# Mutating a minibinder against a Streptomyces sigma factor domain

The surface covered by the binder was mostly helical, with aliphatic side chains and tyrosines bordered by charged residues and a proline-rich loop. It belongs to a Streptomyces protein annotated as containing an RNA polymerase sigma factor 70 region 4 type 2 domain.

Target sequence: MPGHLSHARLAPPRPTPPWSRSVTHTVHSPHPYADPAYRSLARLLALAVAEELESMPAAQRQVLVLRYYADLPIREIALVLHVPEGTIKSRLHTAQAAMRARLRQVKVI

Starting binder, 72 residues: MKRLLRLLRRFFRRFRRLRGRASRAARRFFYRYFPRFDFSPESVRRYLVDGADNPEVAAFLFRFLAEILDDD

Predicted starting complex, target first:
Amino acid sequence: MPGHLSHARLAPPRPTPPWSRSVTHTVHSPHPYADPAYRSLARLLALAVAEELESMPAAQRQVLVLRYYADLPIREIALVLHVPEGTIKSRLHTAQAAMRARLRQVKVI
Amino acid sequence: MKRLLRLLRRFFRRFRRLRGRASRAARRFFYRYFPRFDFSPESVRRYLVDGADNPEVAAFLFRFLAEILDDD
């Protein structure tokens, strides 16, 4: 999938196969992929998402990471952050809308 | 870009069958990067880039993209 939207910004990561093994050798179940296209796509998308999260307000970044990458329900996010559930719900809604707008711009709409 | 969204949905469905294991491994991986829930841009970038090499963690990236970019 060549995808014009990401080649210019996400850089060409083609020449770095060794770093993917030595840097990511962690305790969890690492899985070297036989398909370089999958790894390239996942890496490009991760870089794009990281860039957009970096430019978001810290509170919005926080709730997106907890909801989607820690897979915590709103109640647990509220407990972890010591913030009321209604505030988390509103913050998440705003963060989702902002991220959607950002990612659509990156896609070269 | 219907082709990208279709690919993401197909890929996410496969990881959904393995969600129980992926969720547990993803939580362990998450806590290695955020033990104090510090979501600095640098920590988040490391987590996402390192996680892209792990199919169990990458499934959350694809689910996130599919849910955020829902074509309503």

Every structure and every conclusion about binding here came from computational prediction, not measurement. Each mutant was built on and compared with the baseline, the best design up to that point. Mutated residues are the binder's, and the residues they contacted are the target's.

## Y47→E

Y47, in the binder's third helix, lay against target Y69. Predicted binding was reduced by glutamate. E47 hydrogen-bonded to Y69 and formed a salt bridge with target R14, but the binder shifted and its F30 left target V65 and Y69. The polar links apparently did not repay the lost aromatic packing.

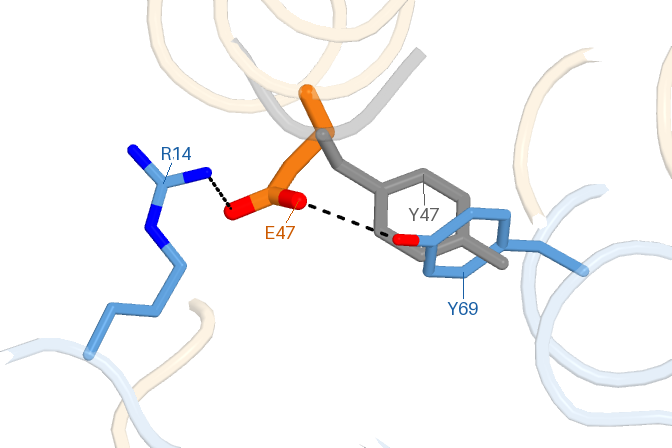
Y47→E with target R14 and Y69, the old binder overlaid on the new pose; in close-ups the old side chain is gray, the new one orange and target residues blue. Only one of the repeated predictions is pictured each time, with dashes for its possible hydrogen bonds; the discussion ignores those that don't recur across predictions.

## F30→M, V49→A, L65→Y

F30 in helix 2 covered target V65, Y69 and A70, V49 in helix 3 touched L47, and L65 in helix 4 met L45 and V49. This mutant came out behind in the prediction. Y65 added a hydrogen bond to the L45 backbone, but M30 left V65 and Y69, and A49 had no stable partner. Lost nonpolar contact may have outweighed the new bond.

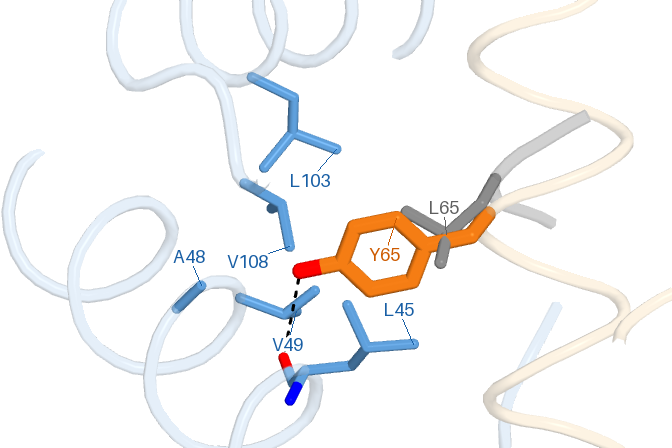
L65→Y with target L45, V49 and L103.

## S23→D, A52→V, N54→D

Of the loop residues, S23 had no lasting contact and N54 grazed target Y33, while A52 in helix 3 sat against A42 and R43. The combination was expected to hurt badly. The binder could not be placed reliably, so there were no contacts to explain why.

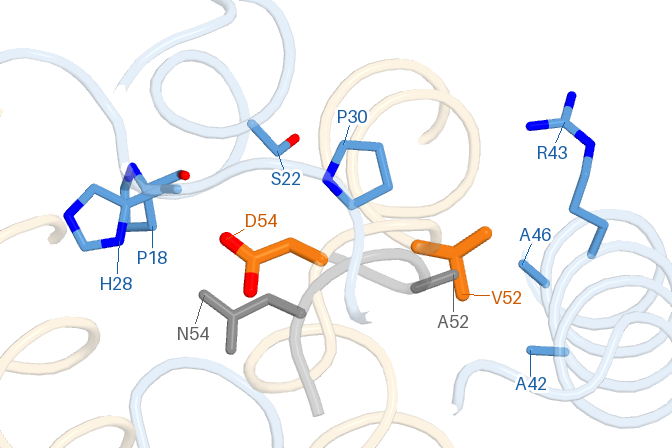
A52→V and N54→D with target residues including A42 and R43.

## F37→M

F37, in the loop before helix 3, rested on target L66 and V80. Methionine improved predicted binding and entered the baseline. M37 only brushed L66, so its own contacts did not explain the gain. The pose shifted, bringing binder F12 onto target L45, which may have contributed.

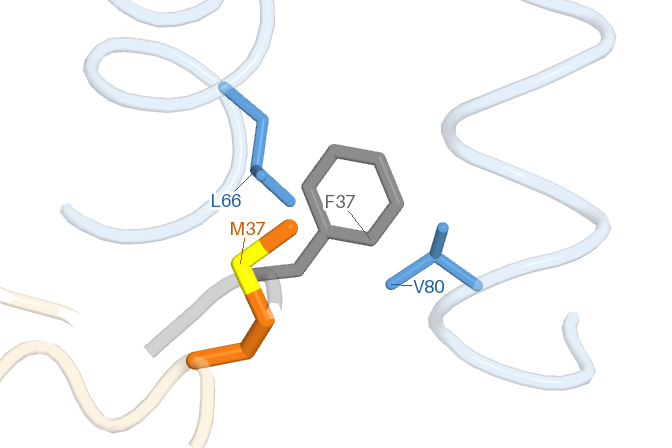
F37→M with target L66 and V80.

## L48→V

L48 in helix 3 reached target V49, A50 and Y69. Shortening it to valine was expected to hurt. V48 traded V49 for A46, and in the shifted pose binder F64 lost Y69. Leucine's extra reach probably suited this hydrophobic patch better.

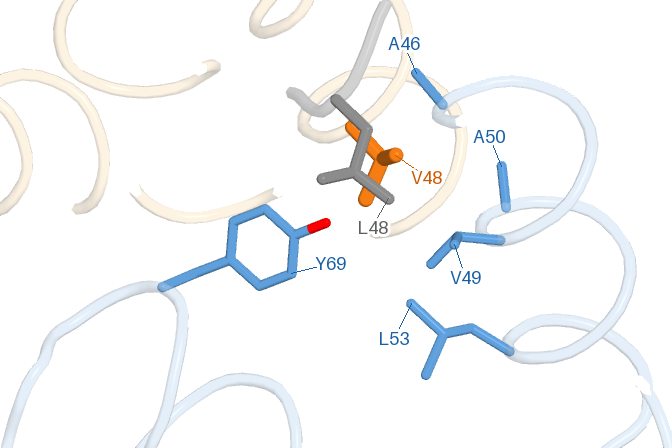
L48→V with target A46, V49, A50 and Y69.

## A22→Y, R45→W, F62→M

Loop residue A22 made a backbone hydrogen bond to target D71. R45 in helix 3 touched A50 and paired with E54, and F62 in helix 4 lay on A42 and L45. The mutant fell far behind in the prediction and yielded no trustworthy arrangement. Tryptophan cannot form arginine's salt bridge, but no single cause could be identified.

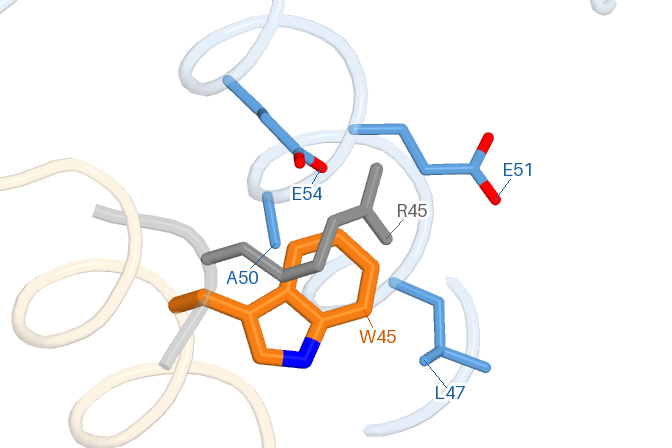
R45→W with target A50 and E54.

## F39→V, V49→I, F60→V

Loop residue F39 contacted target Q62, V65 and L66 and hydrogen-bonded to R61 through backbone. V49 touched L47, and F60 in helix 4 met Y69 and D71. Predicted binding was improved, and all three mutations were carried forward.

V39 lay against R61 as well as its old neighbours, though without the hydrogen bond, while I49 kept L47 and V60 kept Y69. Binder I68 regained an earlier contact with target Y68. The smaller side chains may have let the binder settle differently, but the credit could not be divided.

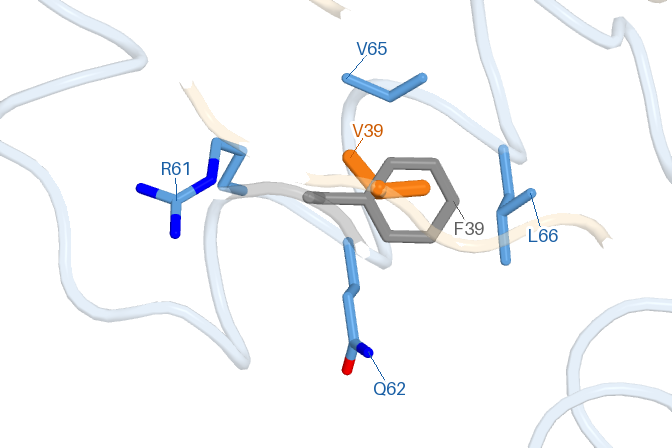
F39→V with target R61, Q62, V65 and L66.

## A59→F, F62→H, D71→E

In helix 4, A59 skimmed target Y33 and F62 covered L41, A42 and L45. D71, near the binder's end, formed salt bridges with R100 and R104. Together these mutations reduced predicted binding. F59 gained nothing, H62 touched only Y33, and E71 lost the salt bridges. The more polar histidine was plausibly a poor match for the nonpolar patch.

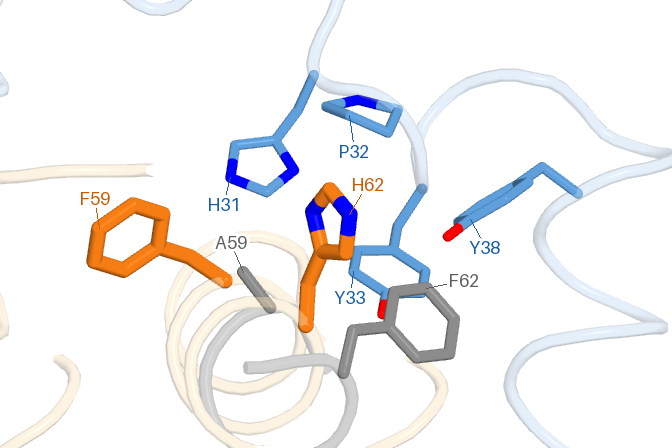
F62→H and A59→F with target Y33 and Y38, the old binder overlaid on the new pose.

## R32→M, R45→E, E67→D

R32 in helix 2 sat near the like-charged target R21, R45 paired with E54, and E67 in helix 4 touched Y68. Predicted binding was sharply reduced. M32 had no regular contact and D67 stayed on Y68, but E45 put a negative charge beside E54. Turning attraction into repulsion was the likeliest cause.

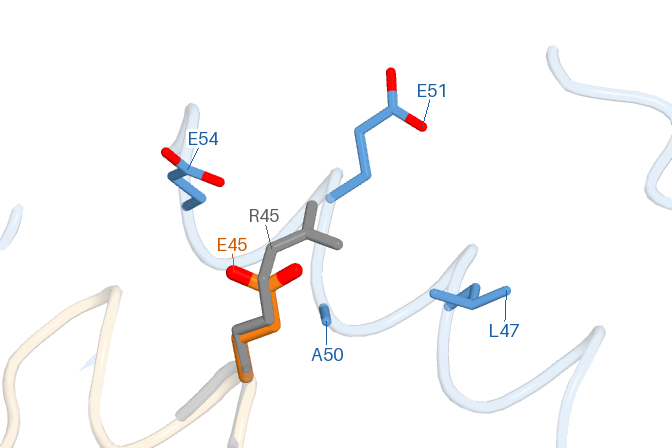
R45→E with target A50 and E54.

## F11→M, P41→A, L69→V

F11 in helix 1 leaned on target Y38, P41 at the start of helix 3 met E54 and R61, and L69 in helix 4 touched L103. The prediction put this mutant behind. M11 kept Y38, A41 lost R61, and V69 moved to I109 as the binder shifted. Smaller side chains may have fitted these spots less snugly.

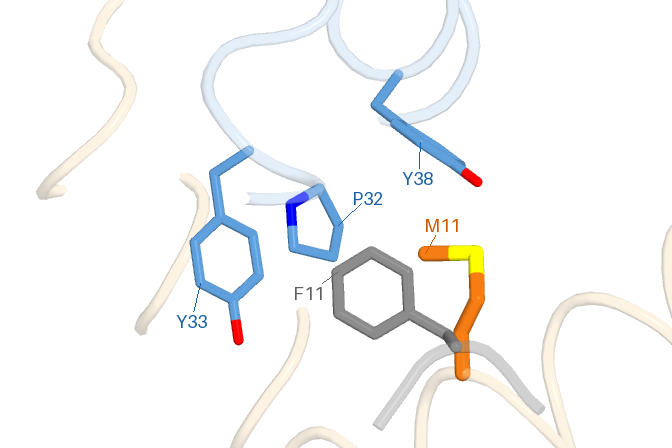
F11→M with target P32, Y33 and Y38.

## R3→I, F15→Y, F64→Y

R3 in helix 1 had no steady partner, loop residue F15 touched target Y38, and F64 in helix 4 nestled among V49, Y68, Y69 and M99. These changes were expected to hurt considerably. Y15 left Y38, and Y64 gained target L64 but lost V49 and Y69. A hydroxyl is costly to bury without a partner, which may have mattered here.

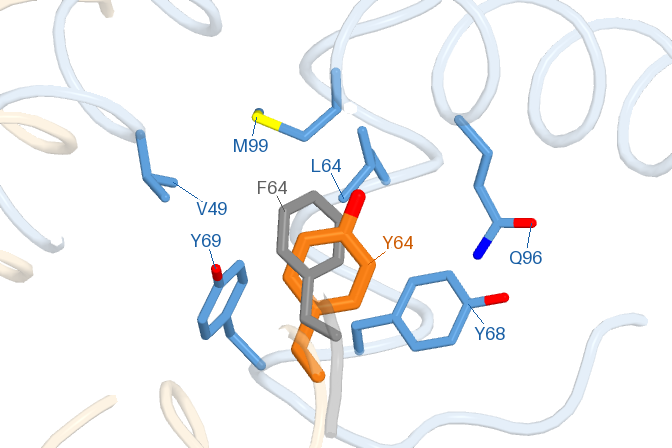
F64→Y with target V49, L64, Y68, Y69 and M99.

## F64→M

Here F64 alone was changed, in its pocket of target V49, Y68, Y69 and M99. Methionine came out far behind in the prediction. It kept the other neighbours but lost M99, suggesting that the pocket needed the shape of a flat ring as well as hydrophobicity.

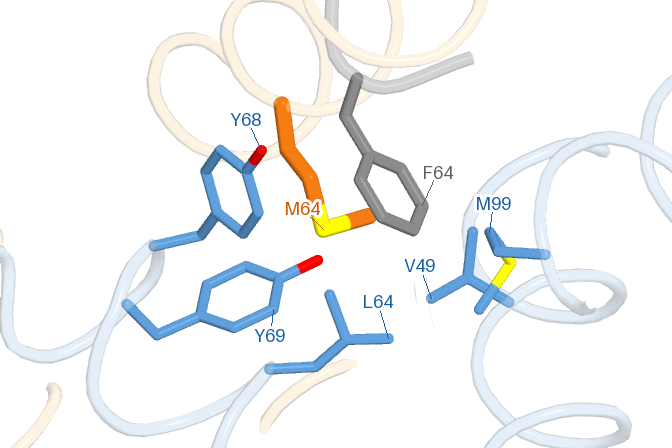
F64→M with target V49, Y68, Y69 and M99.

## M37→Y, L65→V, D71→S

M37 by now touched target L66 and V80, L65 lay on L45 and V49, and D71 paired with R100 and R104. Predicted binding was greatly improved, and this mutant became the baseline.

Y37 reached L72 as well as L66 and V80, and made a backbone hydrogen bond to Q62. V65 kept L45 and exchanged V49 for L103, while S71 hydrogen-bonded to R100. Broader coverage by the tyrosine may have helped, although it was not tested alone.

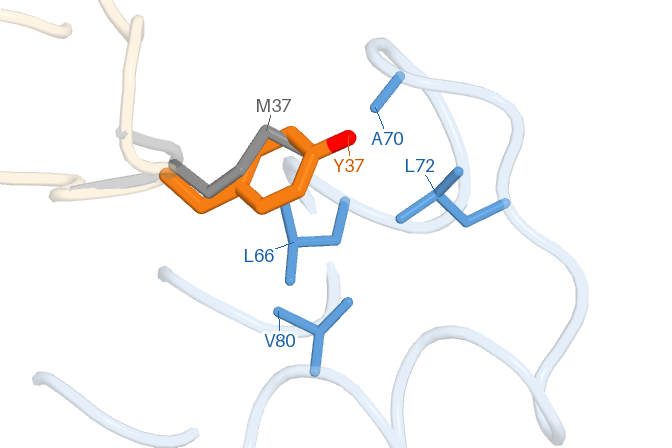
M37→Y with target L66, L72 and V80.

## R10→A, L61→M, S71→W

R10 in helix 1 grazed target Y38, L61 in helix 4 covered A42, L45, A46 and V49, and S71 bonded to R100. The set reduced predicted binding. M61 kept the same partners, whereas A10 and W71 held none. Losing the link to R100 may have cost something, as may the rearranged contacts of helix 1.

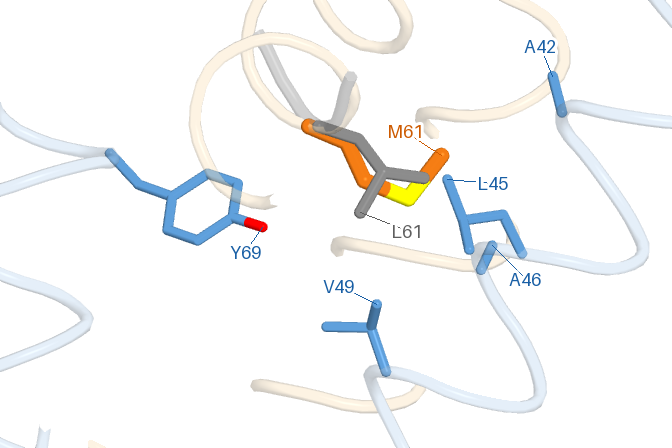
L61→M with target A42, L45, A46 and V49.

## F15→G, L48→V, F64→M

F15 lay against target P30, P32 and Y38, and L48 against A46, V49, A50 and Y69. F64 filled its pocket, which now included target L64. The mutant trailed far behind in the prediction. V48 kept its partners, G15 lost contact, and M64 lost L64 and M99. Both L48→V and F64→M had already been unfavorable alone, so the cost of glycine remained uncertain.

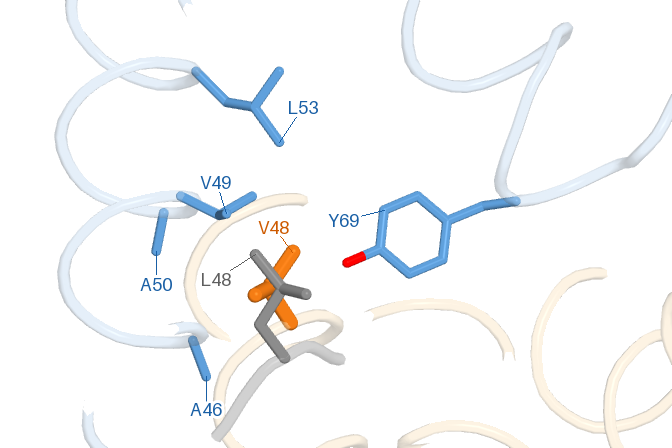
L48→V with target A46, V49, A50 and Y69.

## F30→W, V39→E, R45→Y

F30 covered target V65, Y69 and A70, V39 met R61, Q62 and V65, and R45 paired with E54. Predicted binding dropped steeply. In a shifted pose, W30 retained only A70, E39 disengaged, and Y45 touched E54 without a salt bridge. Excess bulk, a charge at a partly nonpolar site and the lost ion pair could each have contributed.

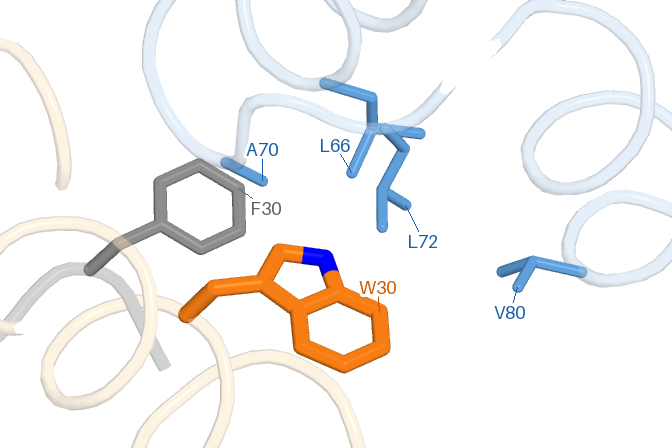
F30→W with target L66, A70 and L72, the old binder overlaid on the new pose.

## M1→R, F64→W, E67→M

The terminal M1 touched target R104, F64 occupied its pocket, and E67 lay on Y68. A large reduction in predicted binding followed. R1 hardly met the like-charged R104, M67 stayed on Y68, and W64 lost only target L64. These modest changes explained little, though tryptophan may have been too large for the pocket.

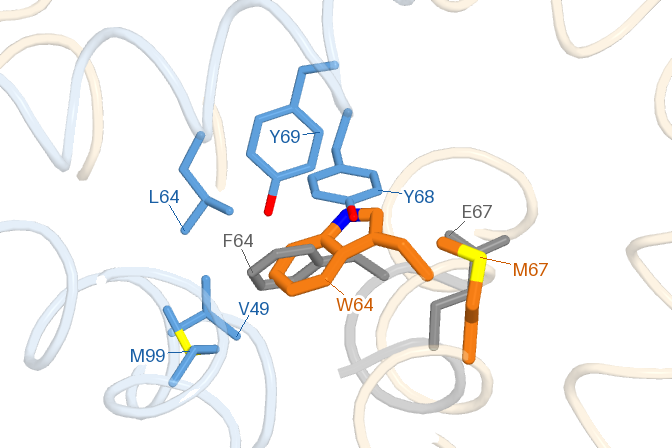
F64→W and E67→M with target L64, Y68, Y69 and M99.

## F15→G, I49→E, F64→M

F15 rested on target P30, P32 and Y38, I49 on L47, and F64 in its pocket. This combination was expected to hurt greatly. G15 and E49 made no lasting contacts, and M64 again lost target L64 and M99. F64→M might have been enough to account for the result.

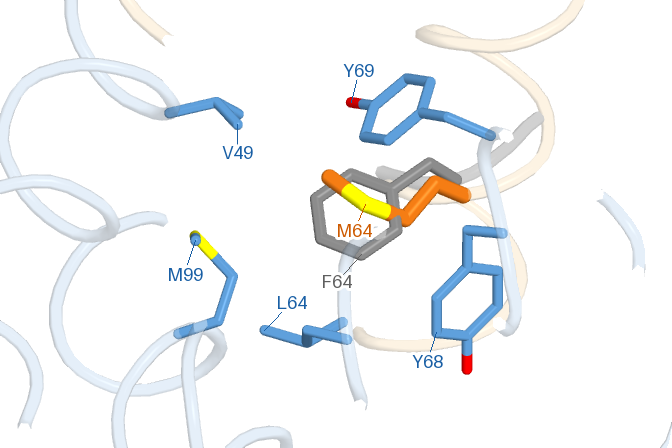
F64→M with target V49, L64, Y68, Y69 and M99.

## S71→D

S71 hydrogen-bonded to target R100, partly through backbone. Restoring aspartate left predicted binding essentially unchanged, and serine stayed. D71 kept the backbone bond, so the serine hydroxyl seemed dispensable. The earlier large gain therefore probably came from M37→Y, L65→V or both.

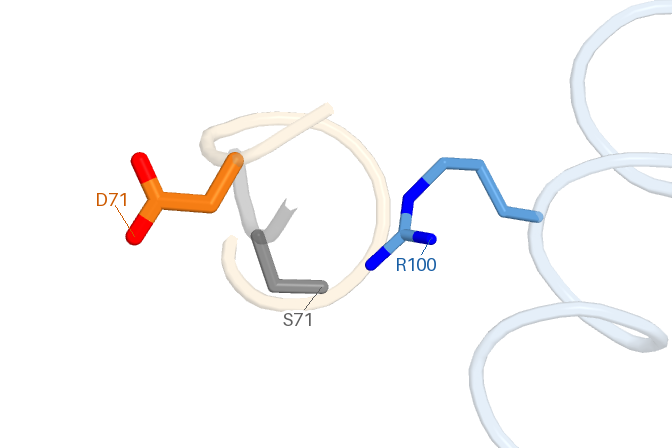
S71→D with target R100.

## The best design and what the predictions favor

The best design carried F37→Y, F39→V, V49→I, F60→V, L65→V and D71→S. It came out far ahead of the start in the prediction, with a confidently modelled interface.

Final sequence: MKRLLRLLRRFFRRFRRLRGRASRAARRFFYRYFPRYDVSPESVRRYLIDGADNPEVAAVLFRFVAEILDSD

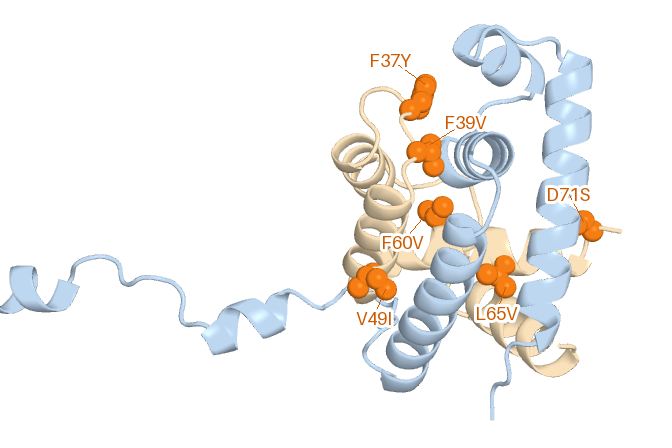
The whole final complex, with the target pale blue, the binder pale orange and side chains that differ from the start as orange spheres.

The predictions favor a hydrophobic centre built from binder helices 3 and 4. Single mutations gave the clearest evidence: phenylalanine at 64 for the pocket of target V49, Y68, Y69 and M99, leucine at 48 beside V49 and A50, and tyrosine at 47 against Y69.

Grouped mutations support, less firmly, tyrosine at binder position 37 over target L66, L72 and V80, and valine at 39 and 65. They also favor keeping phenylalanine at 30 against target V65 and Y69, at 62 against A42 and L45, and at 15 against the proline-rich loop. At the rim, binder R45 complemented target E54, and position 71 accepted serine or aspartate beside R100.

The changes to avoid are methionine at 64, valine at 48 and glutamate at 47, and probably also larger rings at 64 or 30 and a negative charge facing target E54.